The starting design is a nanobody that sits against a DUF1540 domain-containing protein from unclassified Candidatus Epulonipiscium, touching it with framework residues as well as all three CDR loops.

Target: MPRLICNVDTCGHHYDSLCGLNSIGITGSSATTDSETKCSNFITYAGASNSMTGGSLNLDVQCQAVNCTHNERQKCQADFISIAGINAFTESDTECSGFCPK

Starting nanobody: QVQLQESGGGLVQPGGSLRLSCIASGRVSDDALIGWFRQVPGKERTFVSGIRWSNGTTYYVNSVKGRFTISRDRAKNTVYLQMNSLKPEDTAVYYCAAFYDDDDELYWGQGTQVTVSS

Backbone model:
């Protein structure tokens, strides 16, 4: 599992640069650049956030971006990745900054 | 347990340069990733750059690629962030942080202010 830092400060799962989920999905099966990837778990508010135990630094990352060197059987094998999208309004404003094209 | 002390912040004109230092006291284990975060008032801290202590692998967010360079000096237990071509949007408090395998915590320094303005 990669260590994950999330910069999507408007996401309901965001907690001080961490993600409160145990797993996330990255879309972008045709992606050739990191801007063509998206975090599919983005939400615009924390309606389901009932626990403030903090986020997890290590997450399971399900990744559809098959052109990424870190993608192995649709799982991210990177050591470290970050999710970009400061002030995102939708998941399309997010991206995986760890994307590395083959 | 690591303690981190930042230095090198200051006031600089747009296009200028600064070098931040983060000195770790105590032993930094080989599994550490040490990085820089920045915080604008009223916002949460955001990742800027990181370096794996053992092998020197570097990480950058896109907004700083080509302008910022992270490096480490293992003999001095120090991580550096060379910031070139600074822009007003780089204005923030910069924090050093350490990440360890099998530990779900970030270990934070006290922060150093970087202000880019004319």
């Amino acid at each position: 599992m990669p260590r994950l830092i999330c910069n999507v400060d408007t996401c309901g799962h965001h907690y001080d640069s961490l993600c409160g989920l145990n797993s996330i999905g990255i879309t972008g099966s045709s992606a050739t650049t990191d801007s063509e990837t998206k975090c599919s778990n983005f939400i615009t508010y924390a309606g389901a956030s009932n626990s403030m135990t903090g986020g997890s630094l290590n997450l399971d990352v399900q990744c559809q971006a098959v052109n990424c060197t870190h993608n192995e059987r649709q799982k991210c094998q990177a050591d470290f990745i970050s999710i970009a999208g400061i002030n995102a309004f939708t998941e399309s404003d997010t991206e995986c900054s760890g994307f590395c094209p083959k | 347990q690591v303690q981190l002390q930042e230095s090198g912040g200051g006031l600089v004109q747009p296009g200028g340069s600064l070098r931040l230092s983060c000195i770790a006291s105590g032993r930094v284990s080989d599994d550490a990733l040490i990085g820089w975060f920045r915080q604008v008032p009223g916002k949460e801290r955001t990742f800027v750059s990181g370096i794996r202590w053992s092998n020197g692998t570097t990480y950058y967010v896109n907004s700083v690629k080509g302008r910022f360079t992270i490096s480490r000096d293992r003999a001095k237990n120090t991580v550096y962030l060379q910031m070139n071509s600074l822009k007003p949007e780089d204005t923030a408090v910069y924090y050093c942080a350490a990440f360890y395998d099998d530990d779900d915590e970030l270990y934070w320094g006290q922060g150093t202010q970087v202000t880019v303005s004319s």

Numbering is sequential along each chain, with no antibody scheme. Every structure and outcome here is computed, and none has been confirmed by experiment.

The binder's Leu33, Phe47, Tyr59 and Phe99 gather around the target's strand residue Phe80, while its Phe37, Phe47 and Phe99 cover the target's Ile5. Salt bridges join binder Arg45, Arg52 and Asp101 to target Asp16, Asp79 and Arg3, respectively. Each trial edits the running best, initially this design, and is compared with it.

Problem 1. The binder's Tyr59, in CDR2, rests against the target's Phe80. What does p.Tyr59Phe do?

Solution. The modelled interaction gets weaker, and the variant has no reliable pose. Only a hydroxyl is removed, and it had no evident hydrogen bond to the target, so the contacts leave this unexplained.

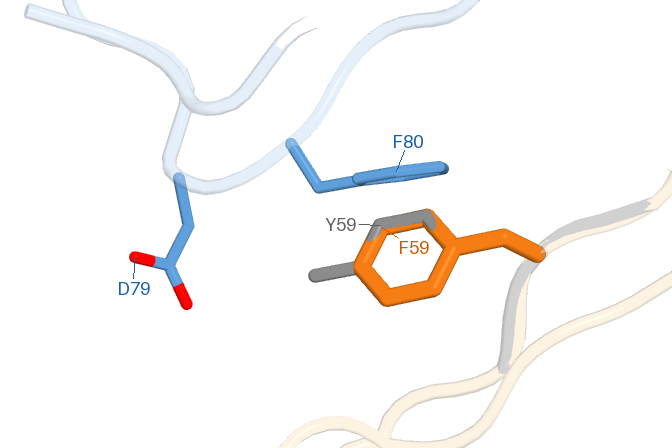
p.Tyr59Phe laid onto the earlier pose near target Asp79 and Phe80, with the old side chain gray, the new one orange and target residues blue. Each close-up shows one of several predicted models, with close polar atoms joined by dashes; the discussion ignores those that don't recur across predictions.

Problem 2. In CDR3, Phe99 packs against the target's Arg3, Ile5, Leu57 and Phe80. How does p.Phe99Trp fare?

Solution. It is expected to help and joins the running best. Trp99 packs against target Arg3, Leu57 and Phe80 and adds a backbone hydrogen bond to Arg3, which the binder's Leu33 now also reaches. The larger ring may settle this version of the interface more snugly.

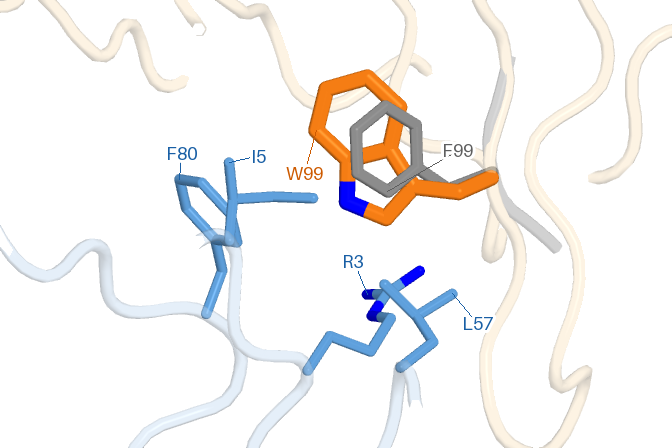
p.Phe99Trp among target Arg3, Ile5, Leu57 and Phe80.

Problem 3. The binder's Trp99 now lies against target Arg3, Leu57 and Phe80. What follows from p.Trp99Leu?

Solution. The modelled interaction gets much weaker, so tryptophan stays. Leu99 packs only on target Leu57, and the backbone bond to Arg3 disappears, as do framework contacts with target Ile86 and Asn87. In these surroundings, the smaller side chain seems unable to span the patch.

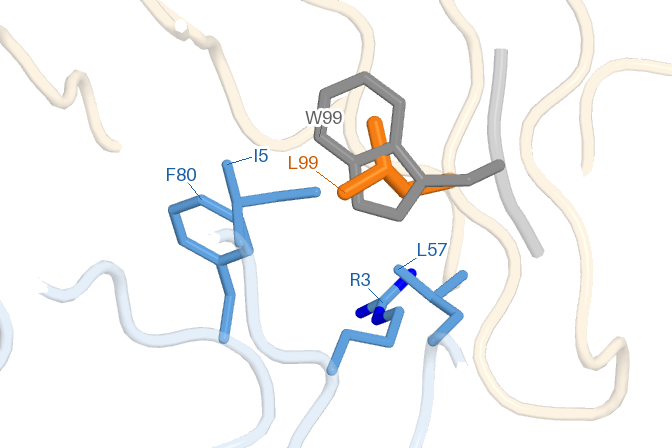
p.Trp99Leu beside target Arg3, Ile5, Leu57 and Phe80.

Problem 4. Glu105 in CDR3 only grazes the target's Leu57. What happens when p.Glu105Arg reverses its charge?

Solution. The edit is expected to hurt. Arg105 grazes the same leucine, so the contacts offer no explanation.

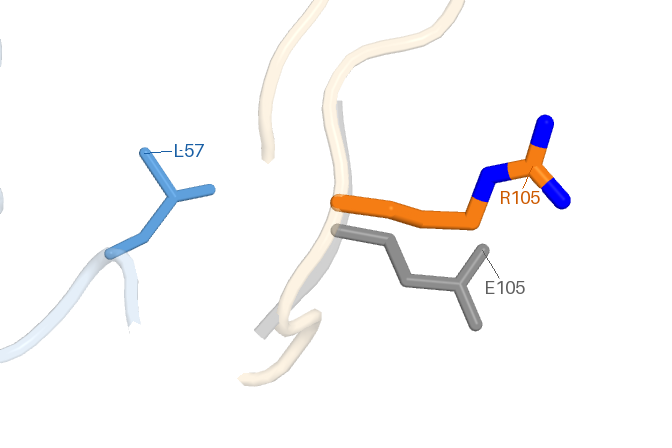
p.Glu105Arg near target Leu57.

Problem 5. Ala32 in CDR1 brushes the target's Arg3. How does p.Ala32Asp play out?

Solution. A much weaker interaction is modelled, with no dependable pose. An acid near arginine looks attractive, but a charge beside the binder's hydrophobic Leu33 may be hard to accommodate.

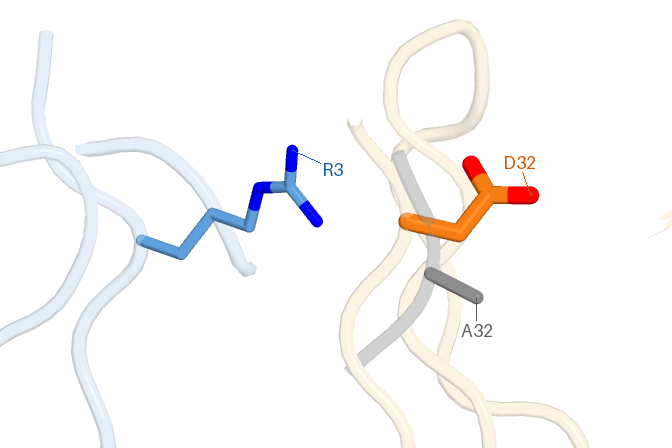
p.Ala32Asp near target Arg3.

Problem 6. The binder's Tyr59 still leans on target Phe80. What is the effect of p.Tyr59Asn?

Solution. It is expected to hurt badly, and the pose becomes uncertain. A short amide probably cannot replace the ring's packing, although the phenylalanine trial suggests that a ring alone is not enough either.

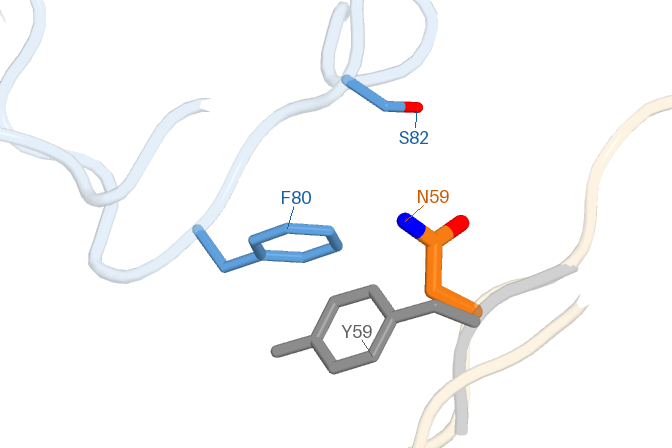
p.Tyr59Asn laid onto the earlier pose beside target Phe80 and Ser82.

Problem 7. Asp101 in CDR3 packs against the target's Arg3 and lies near the like charge of its Asp79. What comes of p.Asp101Tyr?

Solution. The modelled interaction weakens sharply, leaving no trustworthy pose. Any relief from repulsion may be outweighed by fitting a bulky ring where a short acid sat beside the target's arginine.

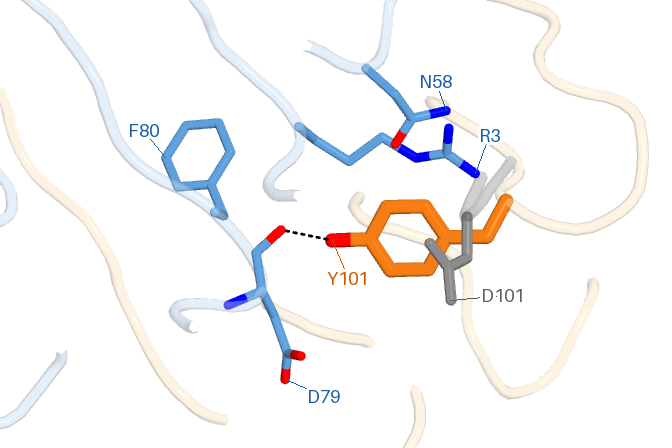
p.Asp101Tyr with target Arg3, Asn58, Asp79 and Phe80.

Problem 8. Asp103 in CDR3 makes a backbone hydrogen bond to the target's loop residue Asn58. How does p.Asp103Arg compare?

Solution. This is expected to hurt greatly, and no convincing pose emerges. Arginine could in principle make the same backbone bond, so the cause may be a change in the loop's shape or charge.

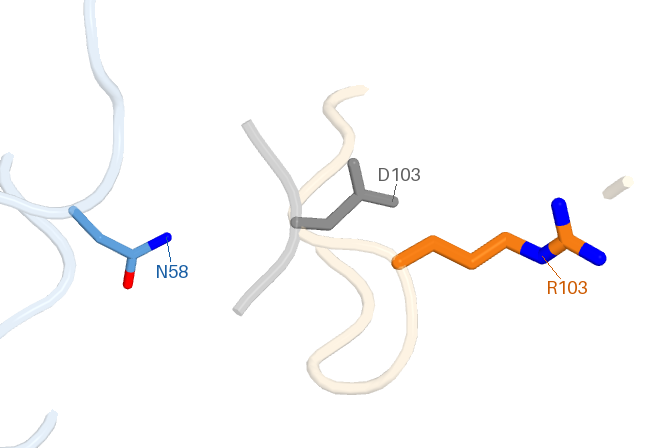
p.Asp103Arg laid onto the earlier pose near target Asn58.

Problem 9. Arg52 in CDR2 forms a salt bridge with the target's Asp79 and sits close to its positive Arg3. What does p.Arg52Phe bring?

Solution. The modelled interaction gets stronger, and Phe52 is carried forward with Trp99. The ring packs on target Asp79, binder Phe47 reaches target Ser82, and binder Asp101 bonds to target Asn58 while no longer crowding Asp79. Added packing and less repulsion from Arg3 probably outweigh the lost salt bridge.

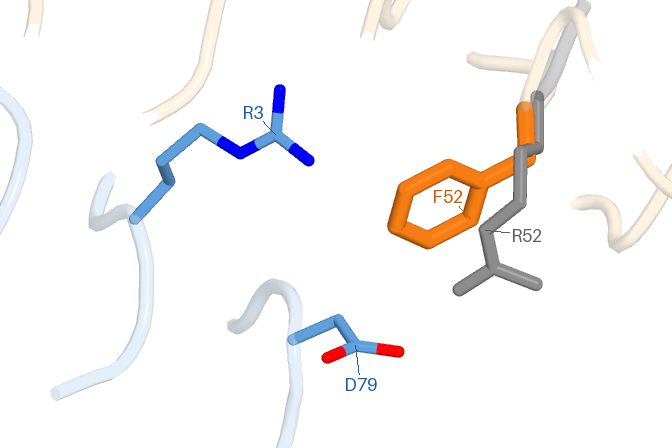
p.Arg52Phe beside target Arg3 and Asp79.

Problem 10. The binder's Asp101 now packs on target Arg3 and hydrogen-bonds to target Asn58. Where does p.Asp101Glu lead?

Solution. It leads to a far weaker modelled interaction. Glu101 hardly meets either partner, and binder Asp102 loses its backbone bond to target Asn58. Since the charge is unchanged, length seems to matter here, which also fits the tyrosine result.

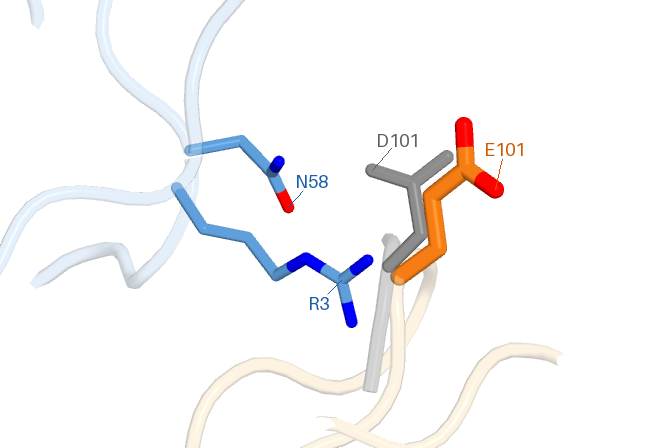
p.Asp101Glu near target Arg3 and Asn58.

Problem 11. Asp31 in CDR1 has a backbone hydrogen bond to target Arg3, while Tyr100 in CDR3 skims target Arg3, Leu57 and Asn58. What do p.Asp31Leu and p.Tyr100Gln do together?

Solution. The pair is expected to hurt severely, and the pose is unreliable. Losing an acid near the target's arginine or changing CDR3's shape could be responsible, but the two edits cannot be separated.

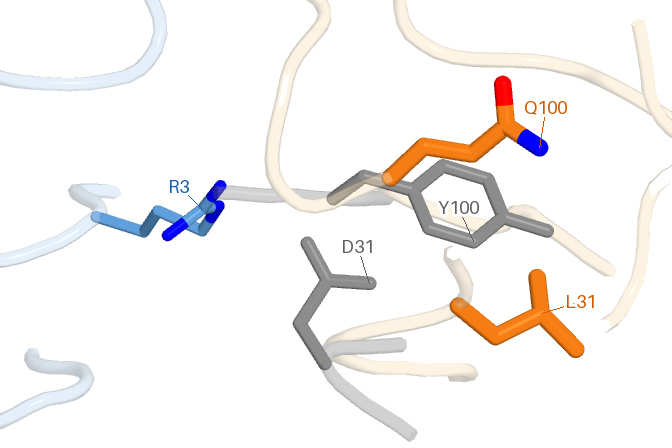
p.Asp31Leu and p.Tyr100Gln with target Arg3.

Problem 12. Leu33 in CDR1 packs against the target's Arg3 and Phe80. How does the design respond to p.Leu33Gln?

Solution. The modelled interaction becomes much weaker, without a credible pose. A polar amide probably suits the hydrophobic cluster around target Phe80 poorly.

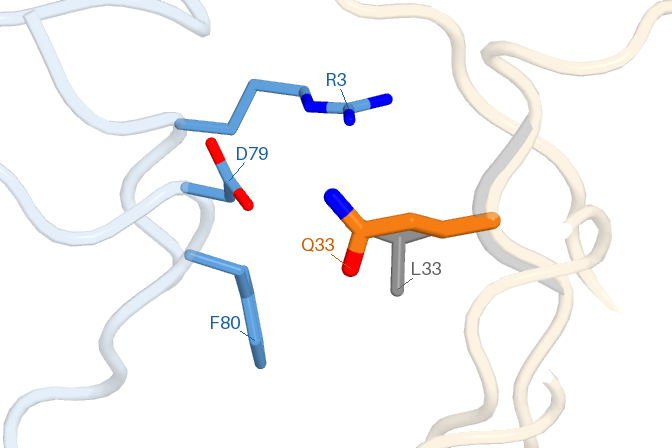
p.Leu33Gln laid onto the earlier pose by target Arg3, Asp79 and Phe80.

Problem 13. The binder's Tyr100 makes only glancing contact with target Arg3, Leu57 and Asn58. What results from p.Tyr100Val?

Solution. It is expected to hurt a great deal. Val100 just brushes target Arg3, while binder Trp99 gains target Leu4 but loses Phe80, and binder Asp102 loses its bond to target Asn58. A short side chain that branches beside the backbone may distort CDR3 and displace its neighbors.

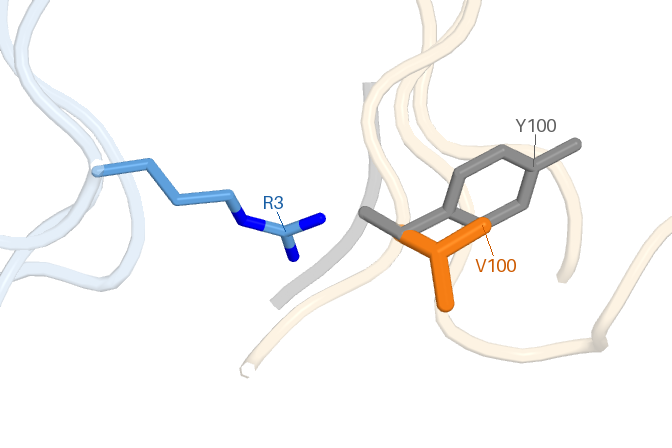
p.Tyr100Val near target Arg3.

Problem 14. Asp104 in CDR3 lightly touches the target's Leu18, Gly55 and Leu57. What does p.Asp104Gly change?

Solution. The modelled interaction weakens. Gly104 skims target Gly55, Ser56 and Leu57. Little direct contact is lost, so the aspartate may help hold the loop in shape.

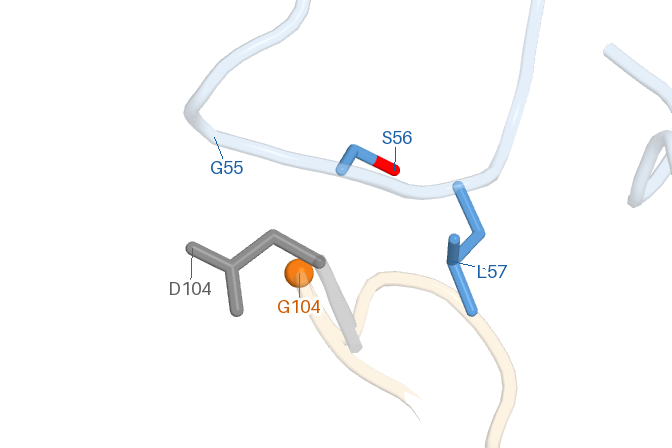
p.Asp104Gly alongside target Gly55, Ser56 and Leu57.

Problem 15. The binder's Ala32 brushes target Arg3. Its Trp99 has a backbone bond to that arginine and currently packs on target Arg3, Ile5, Leu57 and Phe80. How do p.Ala32Val and p.Trp99Leu fare together?

Solution. They are expected to help, and both enter the running best. Val32 still only brushes target Arg3, but Leu99 keeps the backbone bond and packs on target Ile5, Leu57 and Phe80. Binder Arg45 and Asp103 gain backbone bonds to target Asp16 and Asn58, though some packing is lost elsewhere.

Leucine at 99 was expected to hurt badly in trial 3, so its surroundings appear decisive. Val32, the Phe52 adopted since then, or both may let it seat well, and neither edit in this pair can take the credit alone.

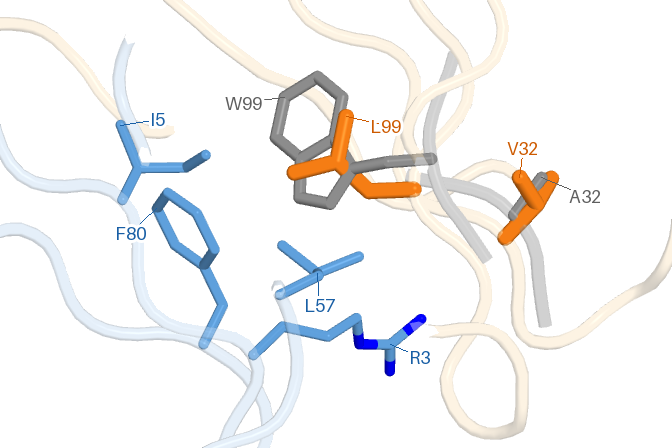
p.Ala32Val and p.Trp99Leu with target Arg3, Ile5, Leu57 and Phe80.

Problem 16. The binder's Tyr100 still skims target Arg3, Leu57 and Asn58. What about p.Tyr100Arg?

Solution. The modelled interaction is essentially unchanged, and tyrosine stays. Arg100 makes a backbone hydrogen bond to target Asn58. Like tyrosine and unlike valine, it is long and does not branch beside the backbone, which may preserve the loop's shape.

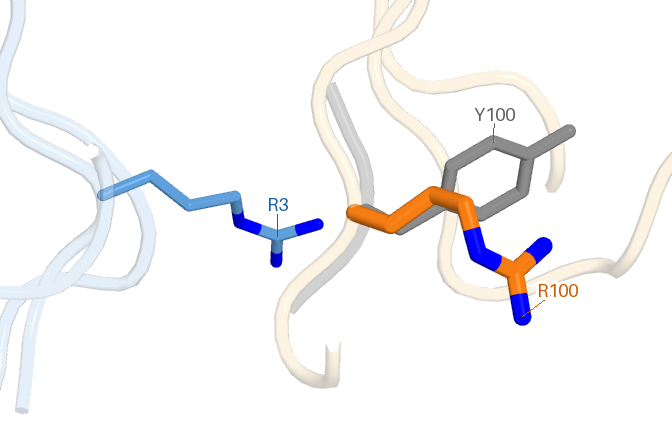
p.Tyr100Arg near target Arg3.

Problem 17. The binder's Tyr59 packs on target Phe80. Its Asp104 now packs on target Ser56, pairs backbone to backbone with Leu57, and bonds to both the backbone and side chain of Asn58. What do p.Tyr59Met and p.Asp104Ser do together?

Solution. A weaker interaction is modelled, so neither is kept. Met59 still packs on target Phe80, but Ser104 only grazes Ser56 and Leu57, and binder Asp103 loses its bond to target Asn58. The lost hydrogen bonds are a plausible cause, though methionine may contribute too.

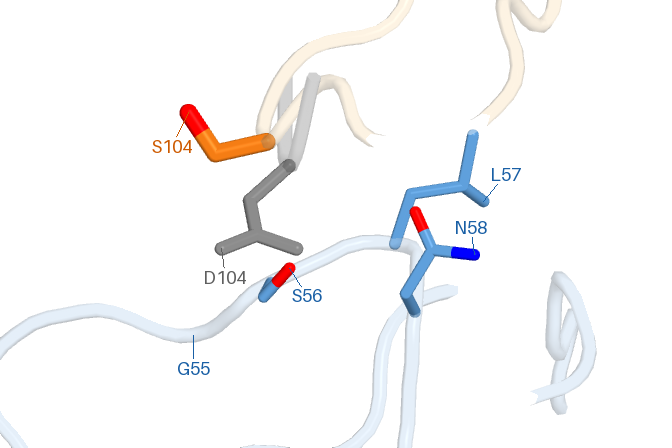
p.Asp104Ser beside target Gly55, Ser56, Leu57 and Asn58.

The best design overall comes from trial 15 and differs from the start by p.Ala32Val, p.Arg52Phe and p.Phe99Leu. Its modelled interaction is far stronger than the starting design's, and its interface is predicted with confidence.

Final nanobody: QVQLQESGGGLVQPGGSLRLSCIASGRVSDDVLIGWFRQVPGKERTFVSGIFWSNGTTYYVNSVKGRFTISRDRAKNTVYLQMNSLKPEDTAVYYCAALYDDDDELYWGQGTQVTVSS

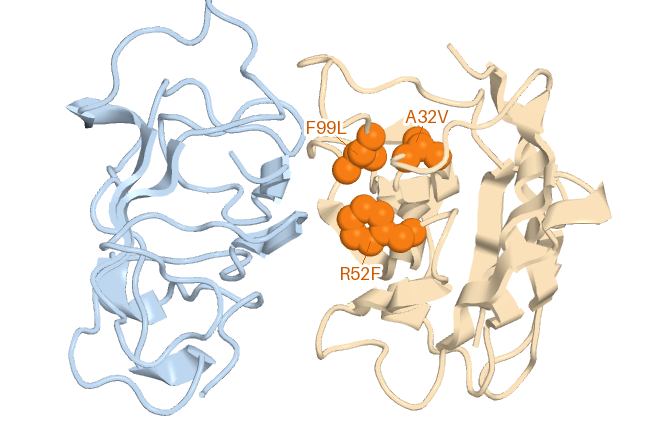
The whole final complex, with the target pale blue, the binder pale orange and side chains that differ from the start as orange spheres.

The predictions favor a binder that covers the target's Ile5, Leu57 and Phe80 with hydrophobic side chains, here Leu33, Phe37, Phe47, Tyr59 and Leu99. Position 99 can be tryptophan or leucine, with leucine favored only in the company of Val32 and Phe52. At 52, between the target's Arg3 and Asp79, a neutral ring is preferred to arginine.

Around that core, the predictions favor short aspartates at binder positions 101, 103 and 104, facing the target's Arg3 and its loop from Ser56 to Asn58, and a long side chain at 100. The binder's Lys43, Glu44 and Arg45 supply polar contacts to the target's Asp9, His14, Asp16, Ser17 and Asn87, although no trial tests them.

The predictions argue against an acid at binder position 32, a polar amide at 33, replacing Tyr59, valine at 100, a longer side chain at 101, glycine at 104, and arginine at 103 or 105.